The target is a phage protein from Baoshanvirus, possibly a single domain of it.

Target sequence: MITEKQNHFIDVLESKGLEVIIEGNSVIVNDTEGNFTTMEFLEDDYIEFSDRHLRGKEFSLDQVHTLMVTILNKFRI

Starting minibinder: MSRAARARRRRAERRQIAREAALALRVLRKALAEGRSDAEITRVGRKLLRNIFEQSPDVDEEEQTRRVEEAIRRVLARRRQ

A model of the two together, with the target as the first chain:
């Protein structure tokens, strides 16, 4: 079940024109131009990116501004 | 690294490969449905492959190249039908 913070995070991503695909706790965000990032929704509204440079680092959805900057930089938005 | 840890890593790698291949097909099918040209569809697939190499852990470059290029061929073949 998606939490309120997770749902808000998804809504923000979609408002920027990104496609969000969710399978269980696995989340893929893509721009349909070949750019993508993969993350896992964790307990207590944390996420972990699958990107090898960020692997093993957990981010809180309370850090939404930092997360959005990181994600949007990947998509040049 | 223990034998059990290596086995867990190999299983995770296989799941990631399958996930990336499924993403490629989904993205390319969407590009086809939006009426994009063969050249644009190929470019999107090649961009996705480059991003797989740049960010996915423990990527099998030969296998992922094969799977993404097959996805491109399948999508472009559907245009001719």
């Amino acid at each position: 079940m998606i939490t309120e913070k997770q749902n808000h995070f998804i809504d923000v991503l979609e408002s920027k024109g990104l496609e969000v695909i969710i399978e269980g706790n696995s989340v893929i965000v893509n721009d349909t131009e070949g750019n993508f990032t993969t993350m896992e929704f964790l307990e207590d509204d944390y996420i972990e990116f699958s990107d090898r440079h960020l692997r093993g680092k957990e981010f809180s959805l309370d850090q939404v501004h930092t997360l959005m900057v990181t994600i949007l930089n990947k998509f040049r938005i | 690294m223990s034998r059990a840890a290596r086995a867990r890593r190999r299983r995770a790698e296989r799941r990631q490969i399958a996930r990336e291949a499924a993403l490629a097909l989904r993205v390319l099918r969407k590009a086809l449905a939006e009426g994009r040209s063969d050249a644009e569809i190929t470019r999107v697939g090649r961009k996705l492959l480059r991003n797989i190499f740049e960010q996915s852990p423990d990527v099998d470059e030969e296998e992922q190249t094969r799977r993404v290029e097959e996805a491109i061929r399948r999508v472009l073949a559907r245009r001719r039908q």

Every structure here was modeled, and every verdict on binding is a prediction drawn from the modeled interface rather than a measurement.

The first mutant, Val44Tyr/Lys47Ser/Asn51Leu in the binder's second helix, ranked far worse than the starting design. Val44 and Lys47 had rested against the target's loop residues Glu33 and Gly34, while Asn51 hydrogen-bonded to the Gly34 backbone and Asn35. Leucine cannot make those side-chain bonds, but the mutant could not be placed reliably, so the cause remained uncertain.

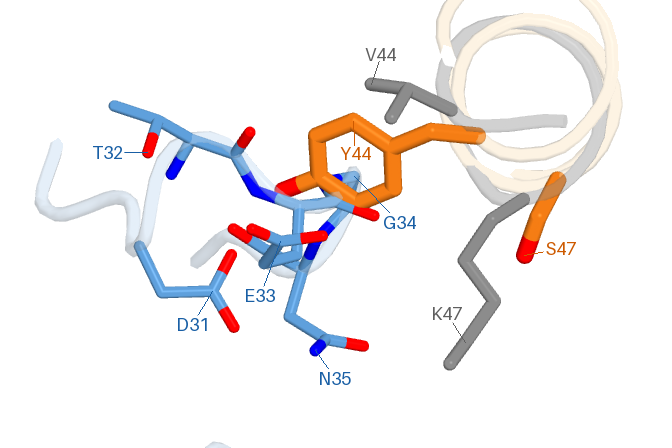
Val44Tyr and Lys47Ser laid onto the parent's pose near target residues Asp31 to Asn35, with old side chains gray, new ones orange and the target's blue. Each close-up shows one of several predicted models, with close polar atoms joined by dashes; only those that persist from model to model count as bonds in the text.

Leu23Phe/Ile52Asp/Asp58Glu was less likely to bind, by the model, and its placement was also uncertain. Leu23, in the first helix, had lain on the target's Ile28, Asn30 and Phe36, and Ile52 on Phe36; loop residue Asp58 had no steady partner. A charge beside that aromatic ring may have been costly.

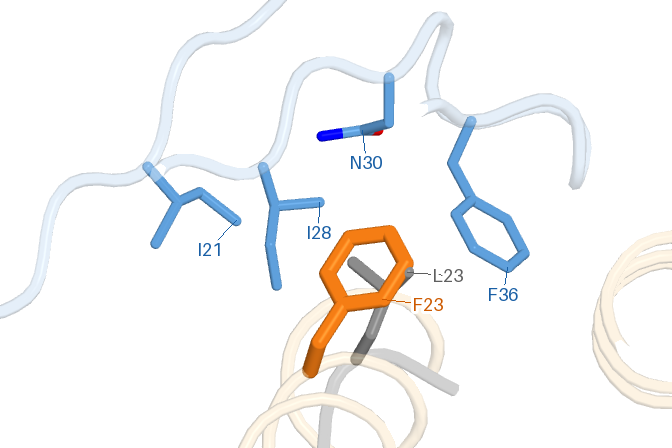
Leu23Phe with the target's Ile21, Ile28, Asn30 and Phe36.

Asn51Phe/Ile52Val ranked far worse, with no dependable binding mode. Both parent residues had touched the target's Phe36. The substitutions removed Asn51's hydrogen-bonding amide and shortened its hydrophobic neighbor, and either could have mattered.

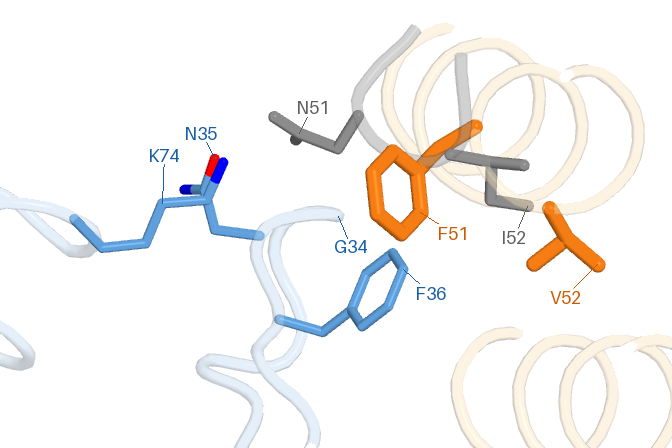
Asn51Phe and Ile52Val laid onto the parent's pose near the target's Gly34, Asn35 and Phe36.

The model judged Arg19Ser/Leu23Gly much less likely to bind and could not settle its position. Both first-helix side chains had covered the target's Ile28, so trimming them probably removed useful packing. Glycine also tends to destabilize a helix.

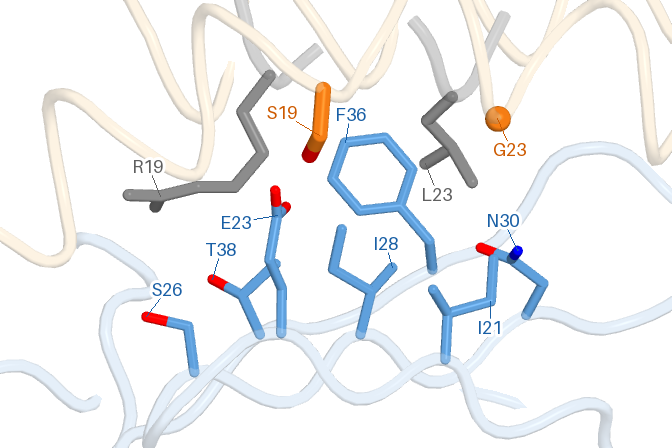
Leu23Gly and Arg19Ser with target residues including Ile28, Asn30 and Phe36.

Arg26Ala/Gln55Glu ranked far better and became the parent. Arg26 had formed a salt bridge with the target's Glu19 and touched Ile21, whereas Ala26 sat against Glu23. In the second helix, Glu55 lay along the target's Arg52, giving up Gln55's hydrogen bonds to the Phe36 and Arg52 backbones. The binder shifted: its Leu23 left Asn30 and Phe36 for Glu23 and Ser26, and its Glu20 paired with the target's Arg55. The gain may have come from this new seating, and neither substitution could be credited alone.

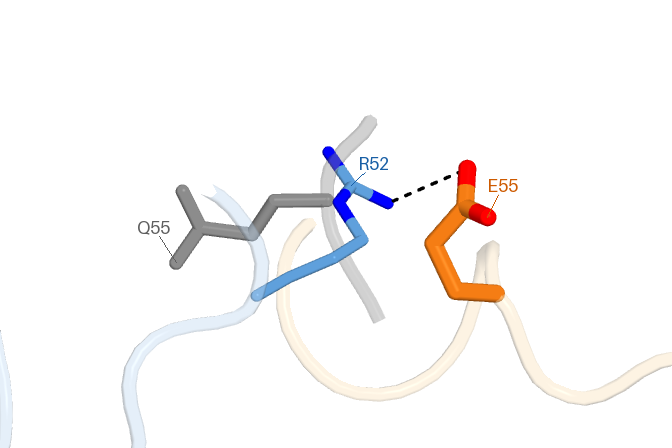
Gln55Glu beside the target's Arg52, with the old binder laid onto the new pose.

Arg43Tyr/Val44Pro/Glu55Asn ranked worse. Tyr43 lost the arginine's salt bridge to the target's Glu33, and Pro44 only grazed Thr32, although the binder's Lys47 took over the Glu33 pairing. Asn55 still met the target's Arg52, but without a complementary charge. Proline may also have distorted the second helix.

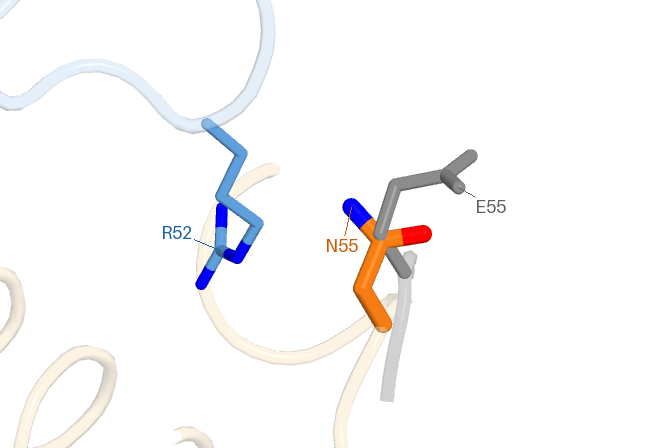
Glu55Asn beside the target's Arg52, with the old binder laid onto the new pose.

With Glu34Gln/Ser56Asp/Arg78Glu, the design became more likely to bind, by the model, and all three were kept. Glu34, in the first helix, had sat close to the target's Glu19; the neutral glutamine just brushed it, plausibly relieving repulsion. Positions 56, in a loop, and 78, in the third helix, had no steady target contact before or after, so contacts could not explain any part they played.

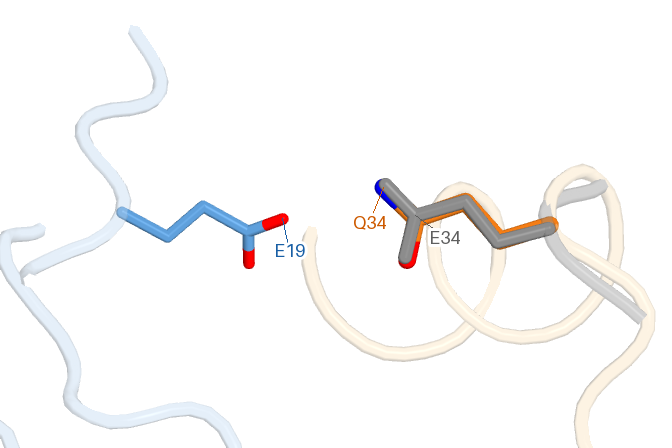
Glu34Gln near the target's Glu19.

Val27Trp/Gln34Asn/Asn51Ser ranked below this parent. Val27, in the first helix, had nestled among the target's Ile21, Ile28 and Asn30. Tryptophan kept Ile21 and hydrogen-bonded to Glu19, but the binder's Lys30 lost its salt bridge there, suggesting that the ring was too bulky. Asn34 made no lasting contact, and Ser51 gained a bond to the target's Gly34 backbone.

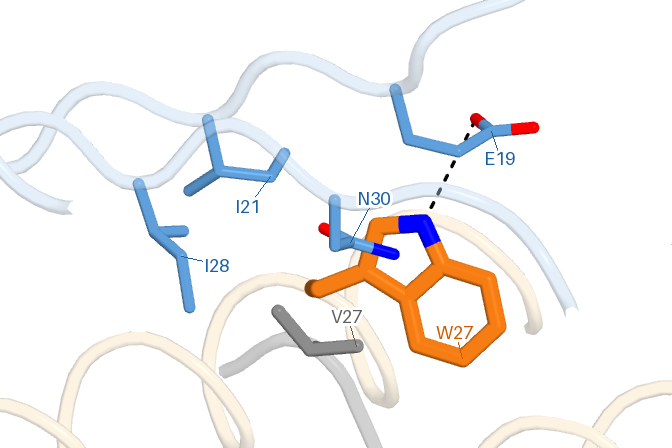
Val27Trp with the target's Glu19, Ile21, Ile28 and Asn30.

Gln16Tyr/Glu20Gln/Leu48Met ranked better and became the parent. In the first helix, Gln16 had scarcely reached the target's Ser50 and Arg55. Tyrosine lay against both and against Arg52, hydrogen-bonding to the Ser50 and Arg52 backbones. Gln20 traded the salt bridge with Arg55 for a hydrogen bond to Thr38, and the binder's Glu13 picked up Arg55. Met48, in the second helix, kept leucine's contacts with the target's Gly34 and Phe36. The richer first-helix contacts seemed the likeliest explanation.

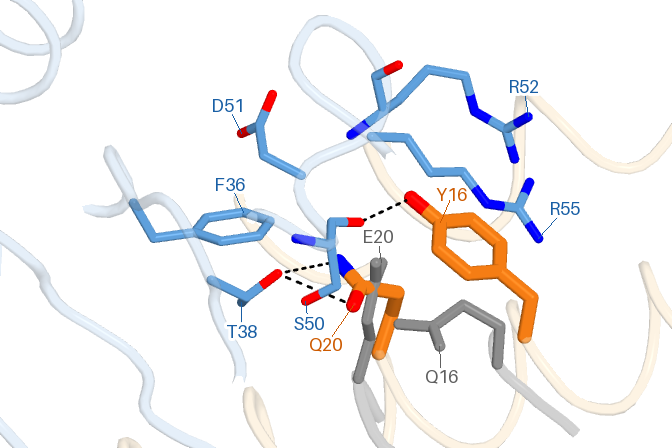
Glu20Gln and Gln16Tyr with target residues including Thr38, Ser50, Arg52 and Arg55.

Arg36Tyr/Lys47Ser was far less likely to bind, by the model, and had no reliable placement. Arg36, in a binder loop, had hydrogen-bonded to the target's Thr32 backbone, while Lys47 touched Gly34 and bonded to Asn35. Losing two long, positive side chains beside this acidic loop probably loosened the hold on it.

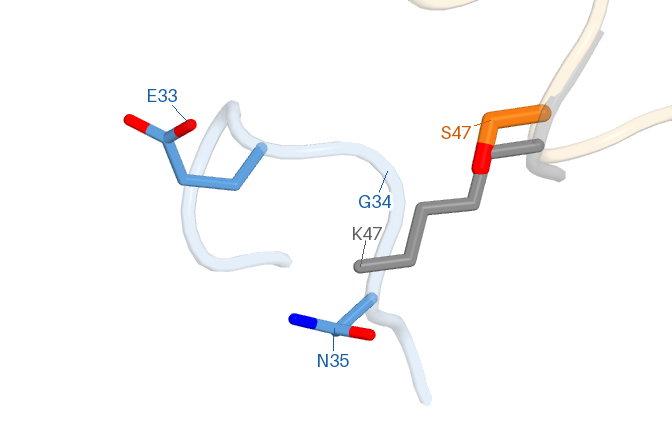
Lys47Ser with the target's Glu33, Gly34 and Asn35.

Ala26Gln/Val27Ala/Glu55Lys ranked worse. Gln26 only skimmed the target's Ile21 and Glu23, and Ala27 kept little of valine's packing. Lys55 lost contact with the target's Arg52, as might be expected of like charges.

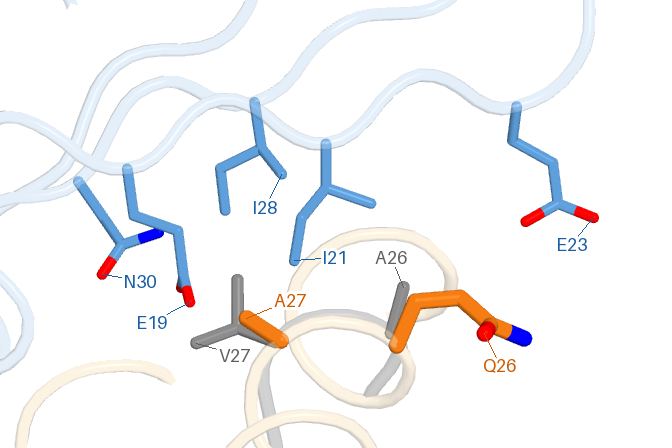
Val27Ala and Ala26Gln with target residues including Ile21, Glu23, Ile28 and Asn30.

The model also rated Arg19Tyr/Val44Ala less likely to bind. Tyr19 exchanged arginine's hydrogen bond to the target's Ser26 for bonds to Glu40 and Ser50, and Ala44 still touched Glu33. However, the salt bridges from the binder's Lys30 to Glu19 and Arg43 to Glu33 disappeared, which may have outweighed the new bonds.

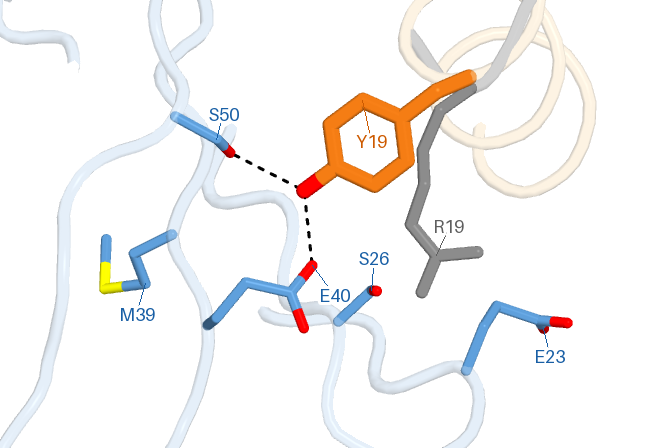
Arg19Tyr with target residues including Ser26, Glu40 and Ser50.

Tyr16Trp/Arg19Lys/Arg36Pro ranked far worse. Trp16 stayed against the target's Arg52 and Arg55 and bonded to the Ser50 backbone, but lost the bond to the Arg52 backbone. Lys19 preserved the Ser26 hydrogen bond, whereas Pro36 let go of Thr32. The binder's Lys30 again parted from Glu19, so several anchors seemed to slip together.

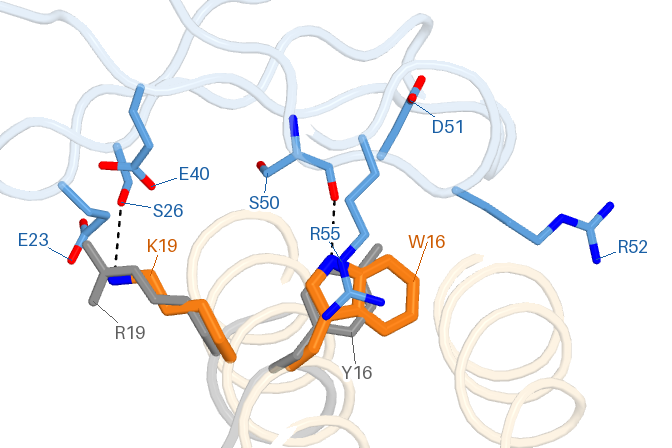
Tyr16Trp and Arg19Lys with target residues including Ser26, Ser50, Arg52 and Arg55.

For Gln20Ala/Lys30Leu/Val44Ile, predicted binding was much less likely. Ala20 no longer reached the target's Thr38, and Leu30 touched Glu19 and Thr32 but could not form a salt bridge. Ile44 kept the contact with Glu33. The binder's Glu13 and Tyr16 also lost bonds to Arg55 and Ser50, consistent with a first helix less firmly held.

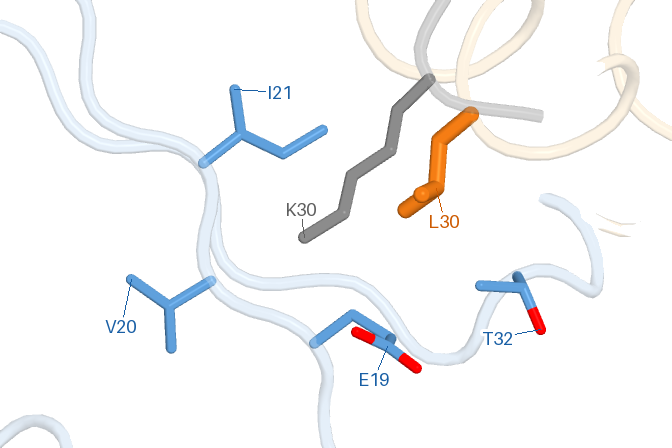
Lys30Leu with the target's Glu19, Val20, Ile21 and Thr32.

Tyr16Asp/Val27Glu/Met48Trp ranked far worse, and no trustworthy complex emerged. It removed the tyrosine ring from the target's Arg52 and Arg55, put a charge where valine had met Ile21 and Ile28, and added bulk by Gly34 and Phe36. Any of these could have spoiled the fit.

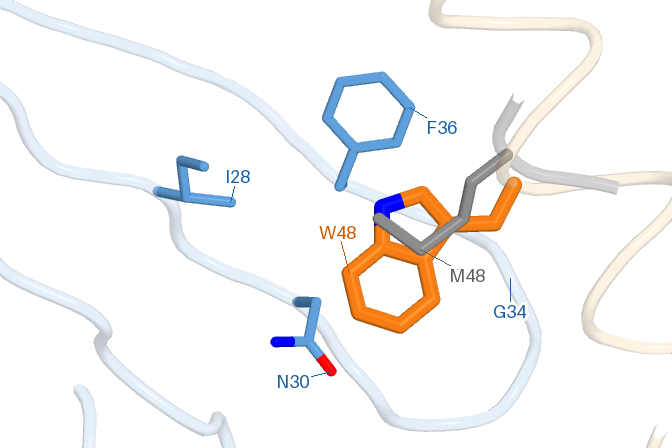
Met48Trp with the target's Ile28, Asn30, Gly34 and Phe36.

Tyr16Trp/Arg19Glu/Val27Met likewise fell far down the ranking, with its position unresolved. Larger residues replaced tyrosine at the target's Ser50 and Arg52 and valine at Ile21 and Ile28. The Ser26 partner also became negative near the target's Glu23 and Glu40, which may have been repulsive.

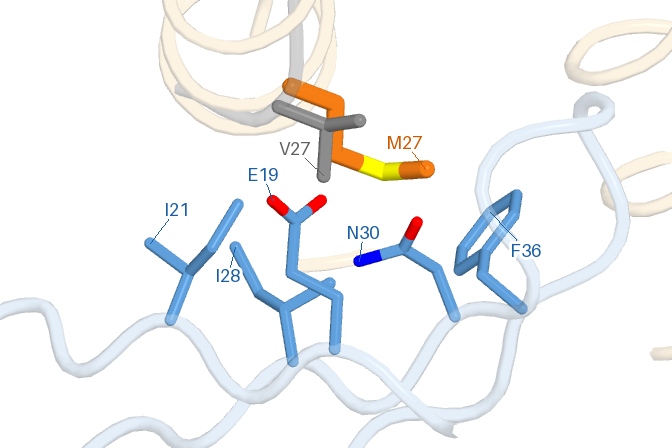
Val27Met with target residues including Ile21, Ile28 and Asn30.

By the model, Glu13Tyr/Lys30Met/Arg36Leu was far less likely to bind and could not be positioned with confidence. Glu13 had paired with the target's Arg52 and Arg55, Lys30 with Glu19, and Arg36 had bonded to the Thr32 backbone. Neutralizing all three probably removed anchors at both ends of the interface.

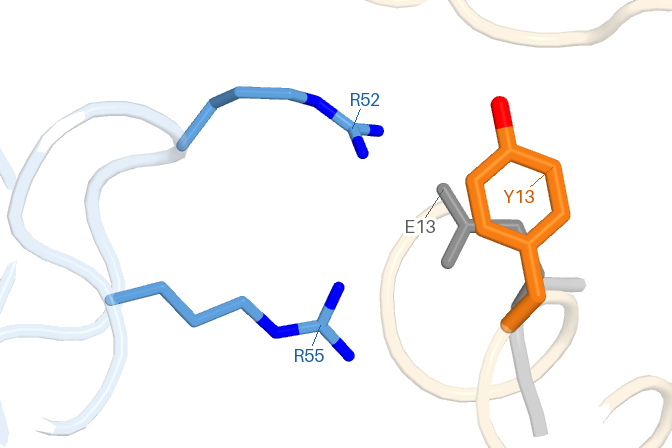
Glu13Tyr laid onto the parent's pose beside the target's Arg52 and Arg55.

Arg19Lys/Glu55Asp ranked about the same as the parent and was not kept. Lys19 maintained the hydrogen bond to the target's Ser26, while Asp55 formed a salt bridge with Arg52, to which the binder's Asn51 also gained hydrogen bonds. These extra bonds brought no clear benefit. The result also suggested that Arg19Lys had not been the main problem when combined with Tyr16Trp and Arg36Pro.

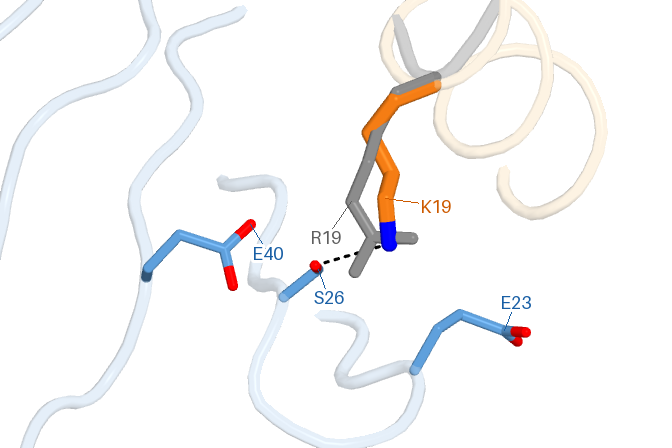
Arg19Lys with the target's Glu23, Ser26 and Glu40.

The best design overall carried Gln16Tyr/Glu20Gln/Arg26Ala/Glu34Gln/Leu48Met/Gln55Glu/Ser56Asp/Arg78Glu. It ranked far better than the start, and its interface was predicted with confidence.

Final sequence: MSRAARARRRRAERRYIARQAALALAVLRKALAQGRSDAEITRVGRKMLRNIFEEDPDVDEEEQTRRVEEAIRRVLAERRQ

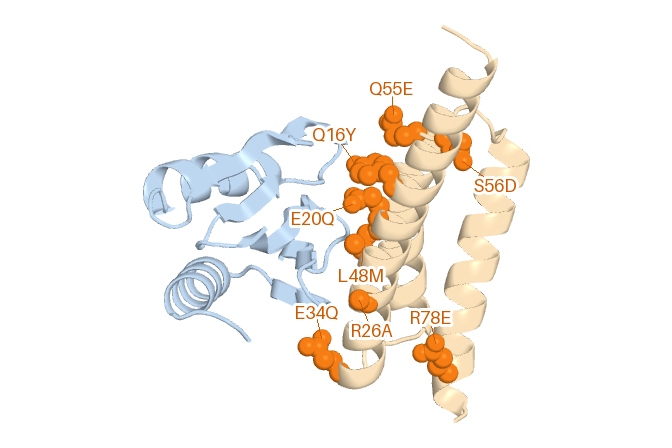
The final complex, with the target pale blue, the binder pale orange and side chains that differ from the start as orange spheres.

For this target, the predictions favor a hydrophobic center flanked by matched charges, though substitutions always came in groups and single-position preferences are inferences. At the center, the binder's Leu23 and Val27 cover the strand surface around the target's Ile28, a small Ala26 sits against Glu23, and Met48 and Ile52 meet Phe36. On one side, the target's Arg52 and Arg55 suit glutamate at binder position 13, tyrosine at 16 and an acid at 55. Nearby, Gln20 bonds to the target's Thr38, and arginine or lysine at 19 to Ser26. On the other side, the target's Glu19 suits lysine at 30 and a neutral residue at 34, while its loop from Thr32 to Asn35 is held by the binder's Arg36, Arg43, Val44 and Lys47.

The predictions argue against changing the size or charge of Val27, replacing Tyr16 with tryptophan or aspartate, introducing proline at 36 or 44, placing like charges together, and giving up the flanking salt bridges for new contacts elsewhere.